# Substitutions in a minibinder against HmoA

A lone leucine lies among charged and polar side chains on one helix of HmoA, a heme-degrading monooxygenase from Actinomycetes. This helix and a nearby strand form the site for an 89-residue helical minibinder.

Target sequence: MTFRVMLRMLIHPGMEQGFERTWHEVGEAVTGHPANLGQWLARSLDEEGVYYIVSDWIDEPRFREFEHSARHLEHRTRLHPYRSSASMTTMRVVYELPGSGSR

Starting binder: SEIARRYGRRFEELKREVEAARGDARAFKAALDRLIRHYYEFEREIDREQARLAARGRDDAEAAAAMALLQRYAPYILEVDREYRRRYE

All structures and effects on binding described here come from computational prediction, not laboratory measurement. Each trial modifies the incumbent, the best design so far, and is compared with it.

## Trial 1: Y40Q+E43Q

On the binder's second helix, Y40 hydrogen-bonds to target E67 and rests against target H72 and R76, while E43 forms salt bridges with target R76 and R83. In predicted binding, Y40Q+E43Q underperforms the incumbent.

No reliable binding mode emerges. Losing the ring, the negative charge or both could be responsible.

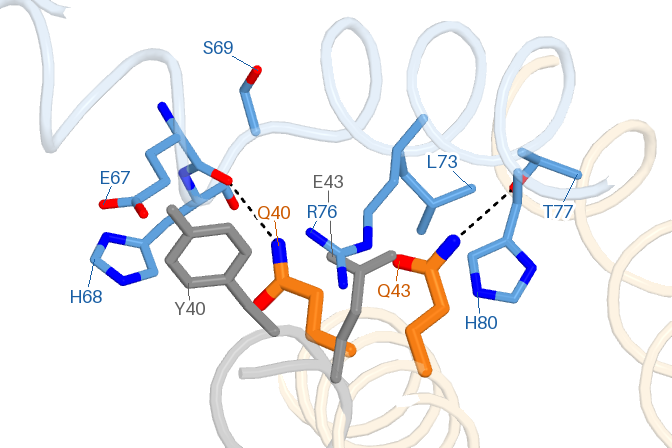
Y40Q+E43Q near target E67, R76 and H80, with old side chains in gray, new ones in orange and target residues in blue. These views use one predicted model apiece and draw its polar contacts as dashes; the text counts only contacts that most of the models share.

## Trial 2: Q50W+D81L

Binder Q50, on the second helix, hydrogen-bonds to the backbone of target S84, and binder D81, on the third, touches target A70. The prediction marks Q50W+D81L as probably a worse binder.

Its placement is uncertain. Tryptophan may be unable to reproduce the bond to the strand, though D81L could also matter.

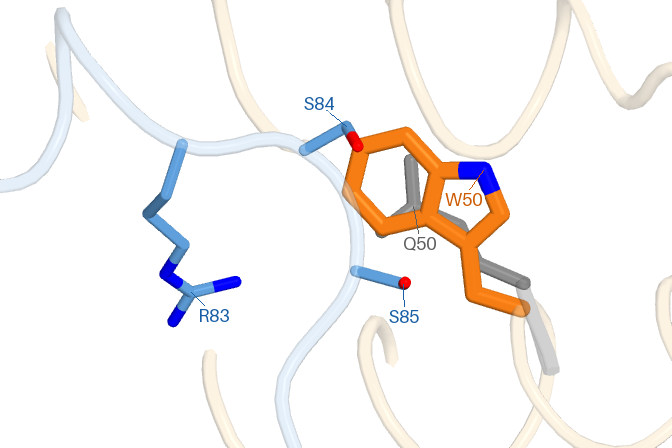
Q50W beside target R83, S84 and S85.

## Trial 3: Y40R+L78Y

Binder Y40 lies against target E67, H72 and R76, while L78, on the binder's third helix, meets target L73 and E74. For Y40R+L78Y, the computed strength of binding shrinks sharply.

The complex is poorly defined. Arginine may be repelled by target R76, and tyrosine may crowd target L73.

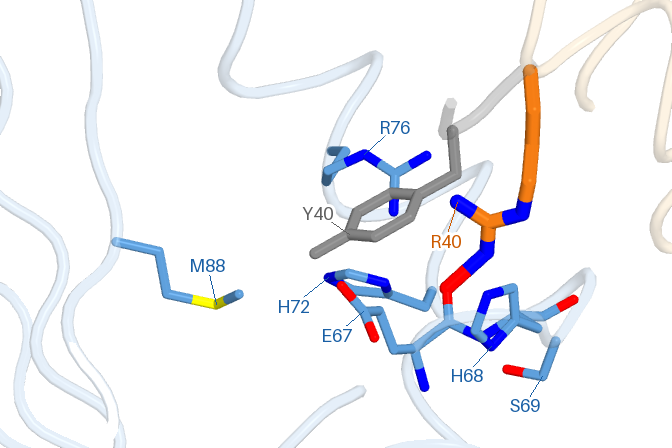
Y40R among target E67, H68, H72 and R76.

## Trial 4: I36F+L78F

I36, on the binder's second helix, covers target H68, S69 and A70, and binder L78 adjoins target L73 and E74. Variant I36F+L78F behaves in the model as a severely compromised binder.

It docks in no convincing way. Both substitutions remain hydrophobic, which suggests a problem of size or shape.

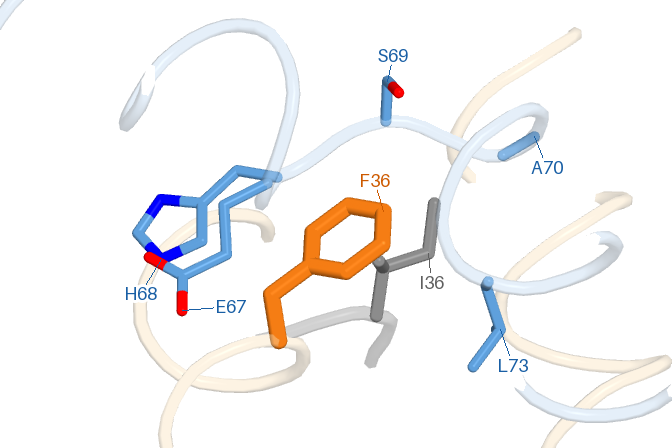
I36F beside target H68, S69 and A70.

## Trial 5: D47Q+M67Q

Binder D47, on the second helix, pairs with target R83 and touches target A86. Binder M67, on the third, contacts target H80. In a word, the predicted effect of D47Q+M67Q is neutral, and the incumbent stays.

Neither glutamine holds a steady contact. The binder shifts, its I36 and R37 leaving target H68, while its R44 hydrogen-bonds to that histidine and its Y40 to the backbone of target S69. These gains may offset the losses.

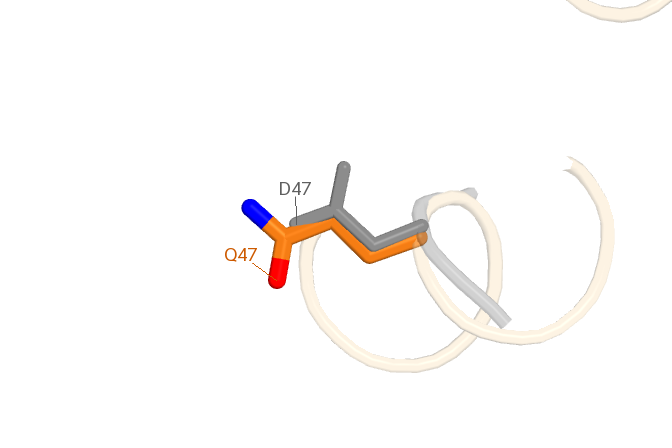
D47Q, with the old binder laid onto the new pose and no target residue close enough to draw.

## Trial 6: E43H+A74I

Binder E43 pairs with target R76 and R83, whereas A74, on the binder's third helix, only grazes target L73 and T77. After E43H+A74I, the expected affinity is lower.

The model settles on no clear arrangement. A mostly uncharged histidine would weaken the attraction to the arginines, and isoleucine may need more room than is available.

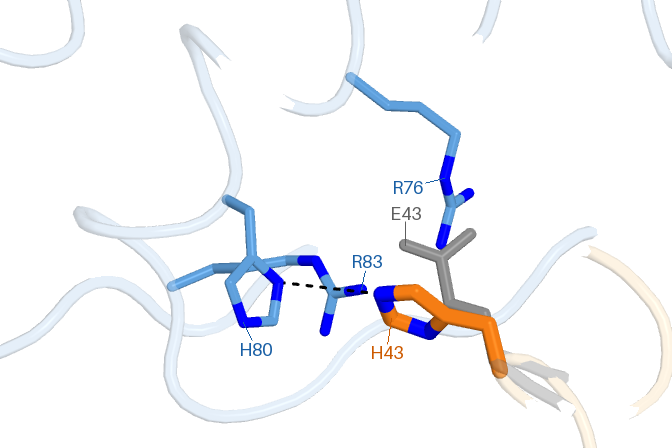
E43H near target R76, H80 and R83.

## Trial 7: R37Y+L78Y

R37, on the binder's second helix, lies against target H68 and hydrogen-bonds to it. Binder L78 touches target L73 and E74. Predicted binding of R37Y+L78Y falls far short of the incumbent's.

There is no dependable geometry to inspect, but another large loss accompanies a ring at binder position 78.

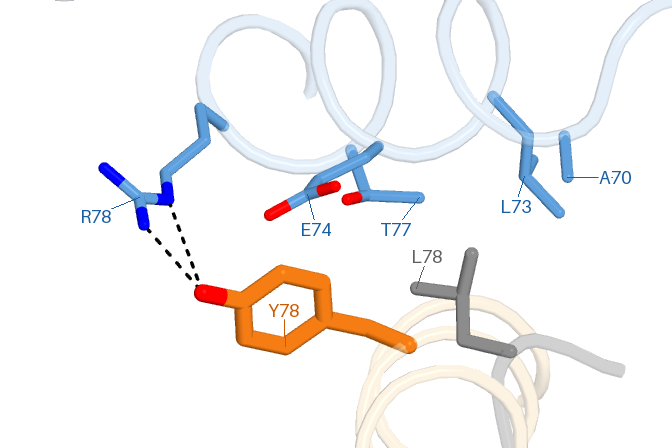
L78Y beside target A70, L73, E74 and T77.

## Trial 8: R37T+D47Y

Binder R37 bonds to target H68, and binder D47 forms a salt bridge with target R83. By computation, R37T+D47Y is probably a worse binder.

T37 loses hold of the target, while Y47 hydrogen-bonds to target R76 and R83 and still touches target A86. Binder Y39 also gains a bond to target H80. The new bonds apparently do not repay the lost histidine contact and ion pair.

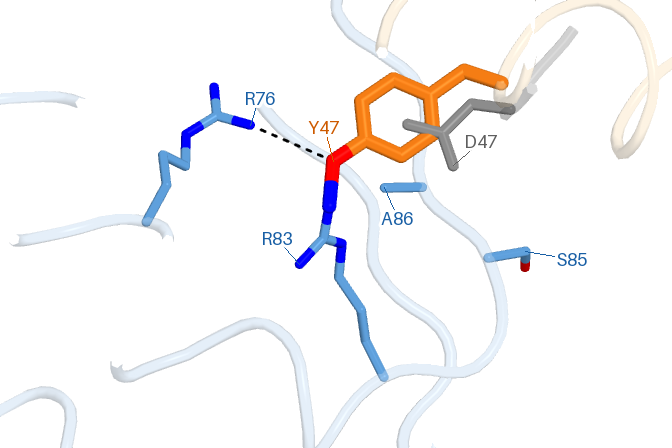
D47Y near target R76, R83 and A86.

## Trial 9: E43R+A74Y

Binder E43 bridges target R76 and R83, and binder A74 sits at the fringe of target L73 and T77. For E43R+A74Y, modelled binding strength drops steeply.

The binder cannot be placed with confidence. A positive charge facing two arginines is a plausible cause, as is the bulk of the tyrosine.

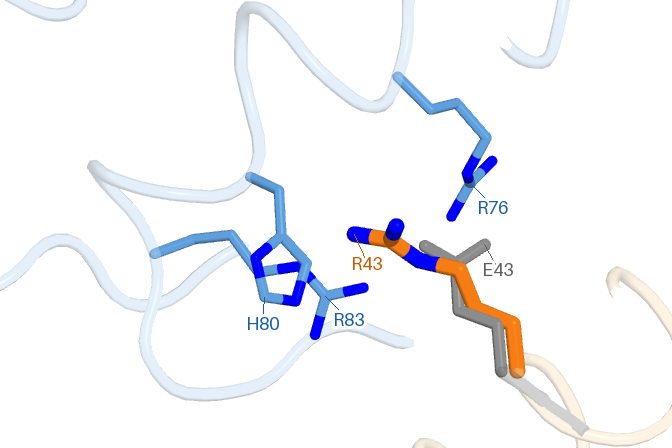
E43R near target R76, H80 and R83, with the variant laid onto the earlier design's pose.

## Trial 10: Y40R+L78F

Binder Y40 bonds to target E67, and binder L78 leans on target L73 and E74. Variant Y40R+L78F is predicted to behave as a much poorer binder.

Its orientation is unresolved. The result resembles trial 3, so the hydroxyl of binder Y78 is unlikely to have been the sole difficulty there.

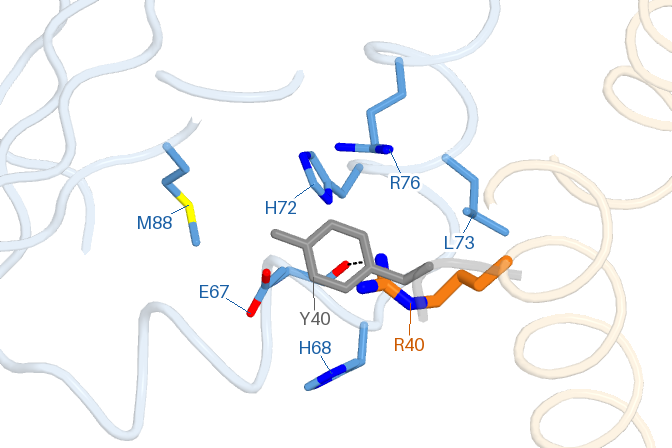
Y40R near target E67, H72, L73 and R76.

## Trial 11: I36L+Y39A

Binder I36 touches target H68, S69 and A70. One helical turn along, binder Y39 rests on target L73. In a word, the forecast for I36L+Y39A is better, and it becomes the incumbent.

L36 contacts target A70, and A39 still reaches target L73. Binder Q50 gains a hydrogen bond to target R83, binder Q71 bonds to the backbone of target T77, and binder R44 is no longer near the like-charged target R64. A trimmer surface may let the helices seat more comfortably, but neither substitution can be credited alone.

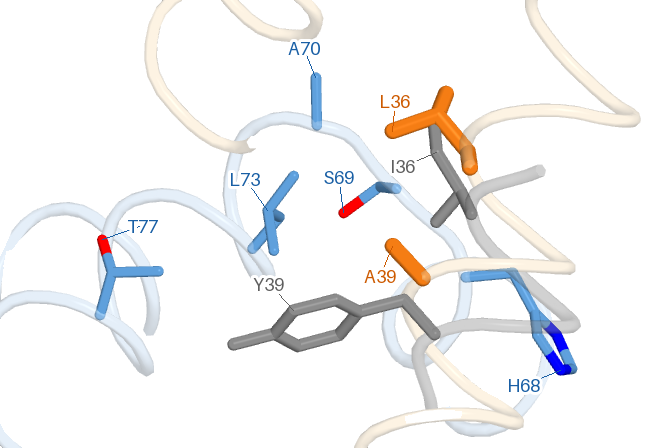
I36L+Y39A facing target H68, S69, A70 and L73.

## Trial 12: R9E+Q71P

R9, on the binder's first helix, has no lasting target contact. Q71, on its third, bonds to the backbone of target T77. After R9E+Q71P, the predicted affinity is higher, and both substitutions pass into the incumbent.

Neither new residue steadily engages the target. Binder L36 takes over from A39 against target L73, and binder Y40 gains packing against target H72 and R76, while binder Q50 releases target R83 and binder M67 leaves target H80. Proline might reshape the third helix, but the contacts do not establish a cause.

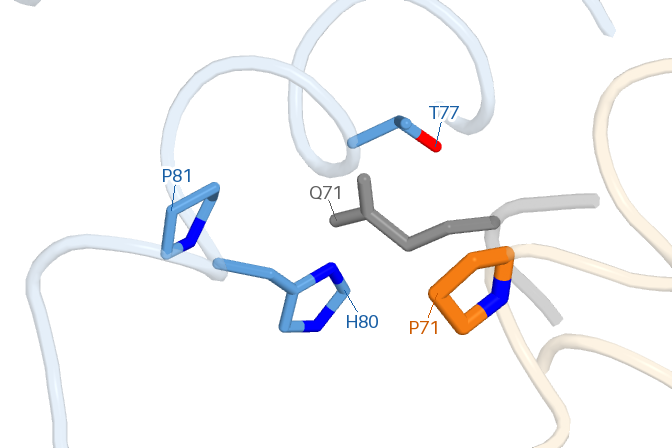
Q71P near target T77, H80 and P81.

## Trial 13: E43L+D47R

Binder E43 now pairs with target R76 and hydrogen-bonds to target H80, while binder D47 pairs with target R83. In computed binding, E43L+D47R greatly underperforms the incumbent.

The binder adopts a different pose, with L43 against target L73 and E74, and R47 in a salt bridge with target E74. Removing both acids probably destroys the match to the target's arginines.

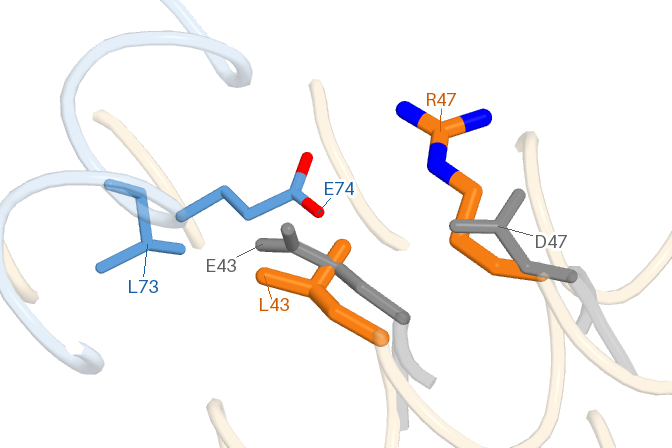
E43L+D47R beside target L73 and E74, with the old binder laid onto the new pose.

## Trial 14: Y40F+D59G

Binder Y40 bonds to target E67 and nestles among target H68, H72 and R76. D59, in a binder loop, makes no regular target contact. The model reads Y40F+D59G as probably a worse binder.

F40 retains much of the packing but cannot form the hydrogen bond, and binder E43 exchanges target H80 for target R83. The missing hydroxyl is the likelier cause, although a loop effect remains possible.

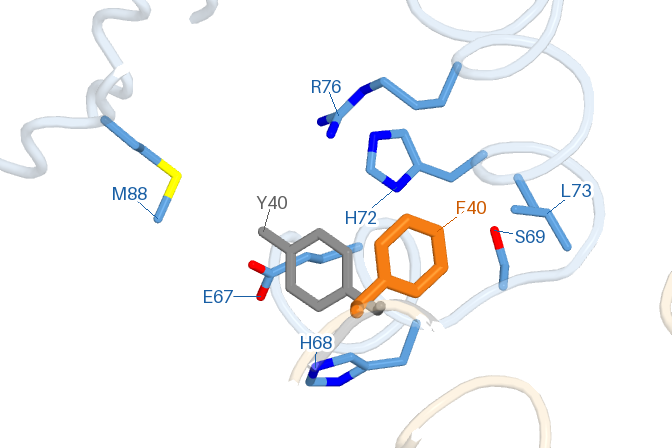
Y40F among target E67, H68, H72 and L73.

## Trial 15: L36I+Y40F

Binder L36 spans target S69, A70 and L73, next to the bond between binder Y40 and target E67. For L36I+Y40F, the expected strength of binding shrinks greatly.

That bond disappears, I36 misses target L73, and binder E43 again leaves target H80. The larger loss than in trial 14 suggests that leucine suits position 36 better than isoleucine, at least alongside F40.

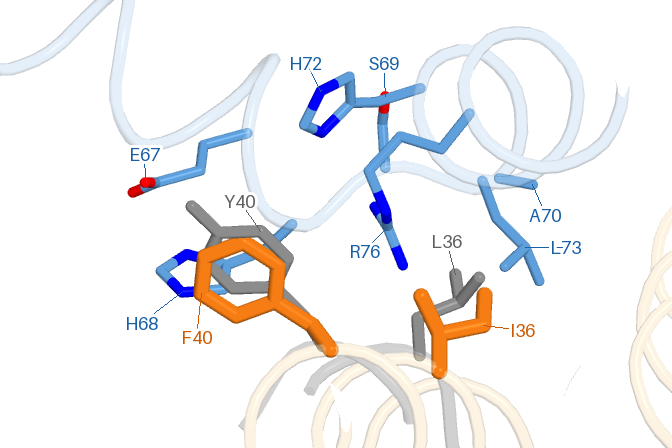
L36I+Y40F facing target E67, S69, A70 and L73.

## Trial 16: A25P+Y40N

A25, early in the binder's second helix, has no stable target contact, whereas binder Y40 touches target E67, H68, H72 and R76. Variant A25P+Y40N behaves in prediction as roughly equivalent to the incumbent, which is retained.

N40 hydrogen-bonds to the backbone of target E67 and S69, and to target H72 and R76. Binder E41 gains a bond to target H68. This polar network plausibly compensates for the ring.

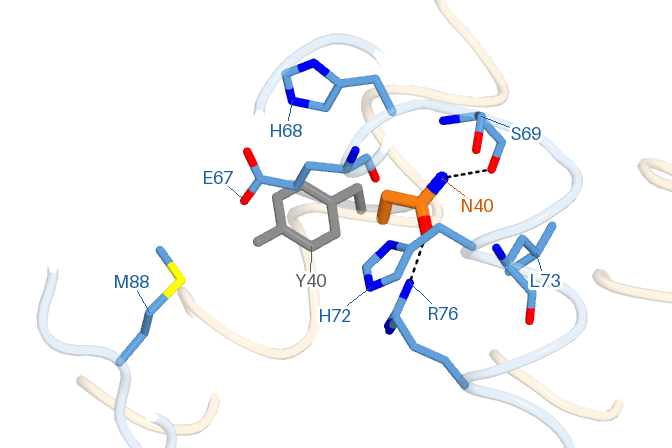
Y40N among target E67, S69, H72 and R76.

## Trial 17: R37G+Y40L

Binder R37 and Y40 hydrogen-bond to target H68 and E67, respectively. In a word, the prediction for R37G+Y40L is worse.

G37 scarcely reaches target H68, and L40 touches target E67 and H68 without bonding. The loss of polar contacts and packing probably accounts for the decline.

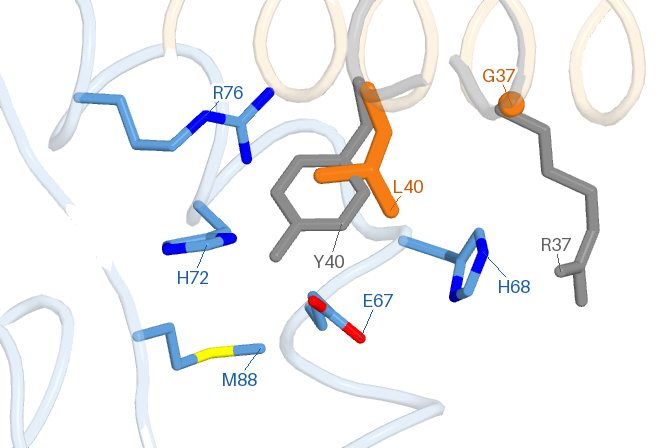
R37G+Y40L near target E67, H68, H72 and R76.

## The resulting design

The best design is the incumbent from trial 12, carrying R9E+I36L+Y39A+Q71P. It is predicted to bind far better than the starting binder, through a confidently modelled interface.

Final binder: SEIARRYGERFEELKREVEAARGDARAFKAALDRLLRHAYEFEREIDREQARLAARGRDDAEAAAAMALLPRYAPYILEVDREYRRRYE

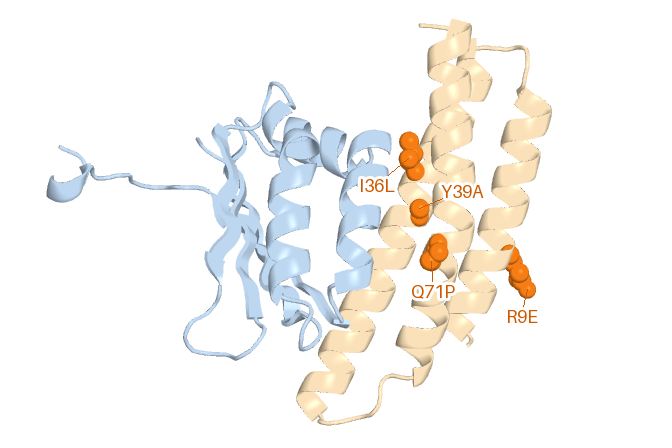
The final complex, with the target in pale blue, the binder in pale orange and side chains that differ from the start as orange spheres.

## What HmoA asks of a binder

The predictions favor aliphatic side chains around target A70 and L73, supplied by binder L36, A74, I77 and L78. Leucine appears preferable to isoleucine at position 36, and alanine suffices at 39.

Around this patch they favor polar partners: binder R37 for target H68, acidic E43 and D47 for target R76 and R83, and Q50 for the backbone of target S84. The acid at 47 may be dispensable, given the neutral result of D47Q+M67Q. Binder position 40 fares best when it both packs and hydrogen-bonds near target E67, as tyrosine and asparagine do. Variants with glutamine, arginine, phenylalanine or leucine there all fare worse.

The predictions also argue against rings at binder position 78, removing the acid at 43 and replacing R37. Because every trial pairs two substitutions, these preferences rest on recurring patterns rather than isolated effects.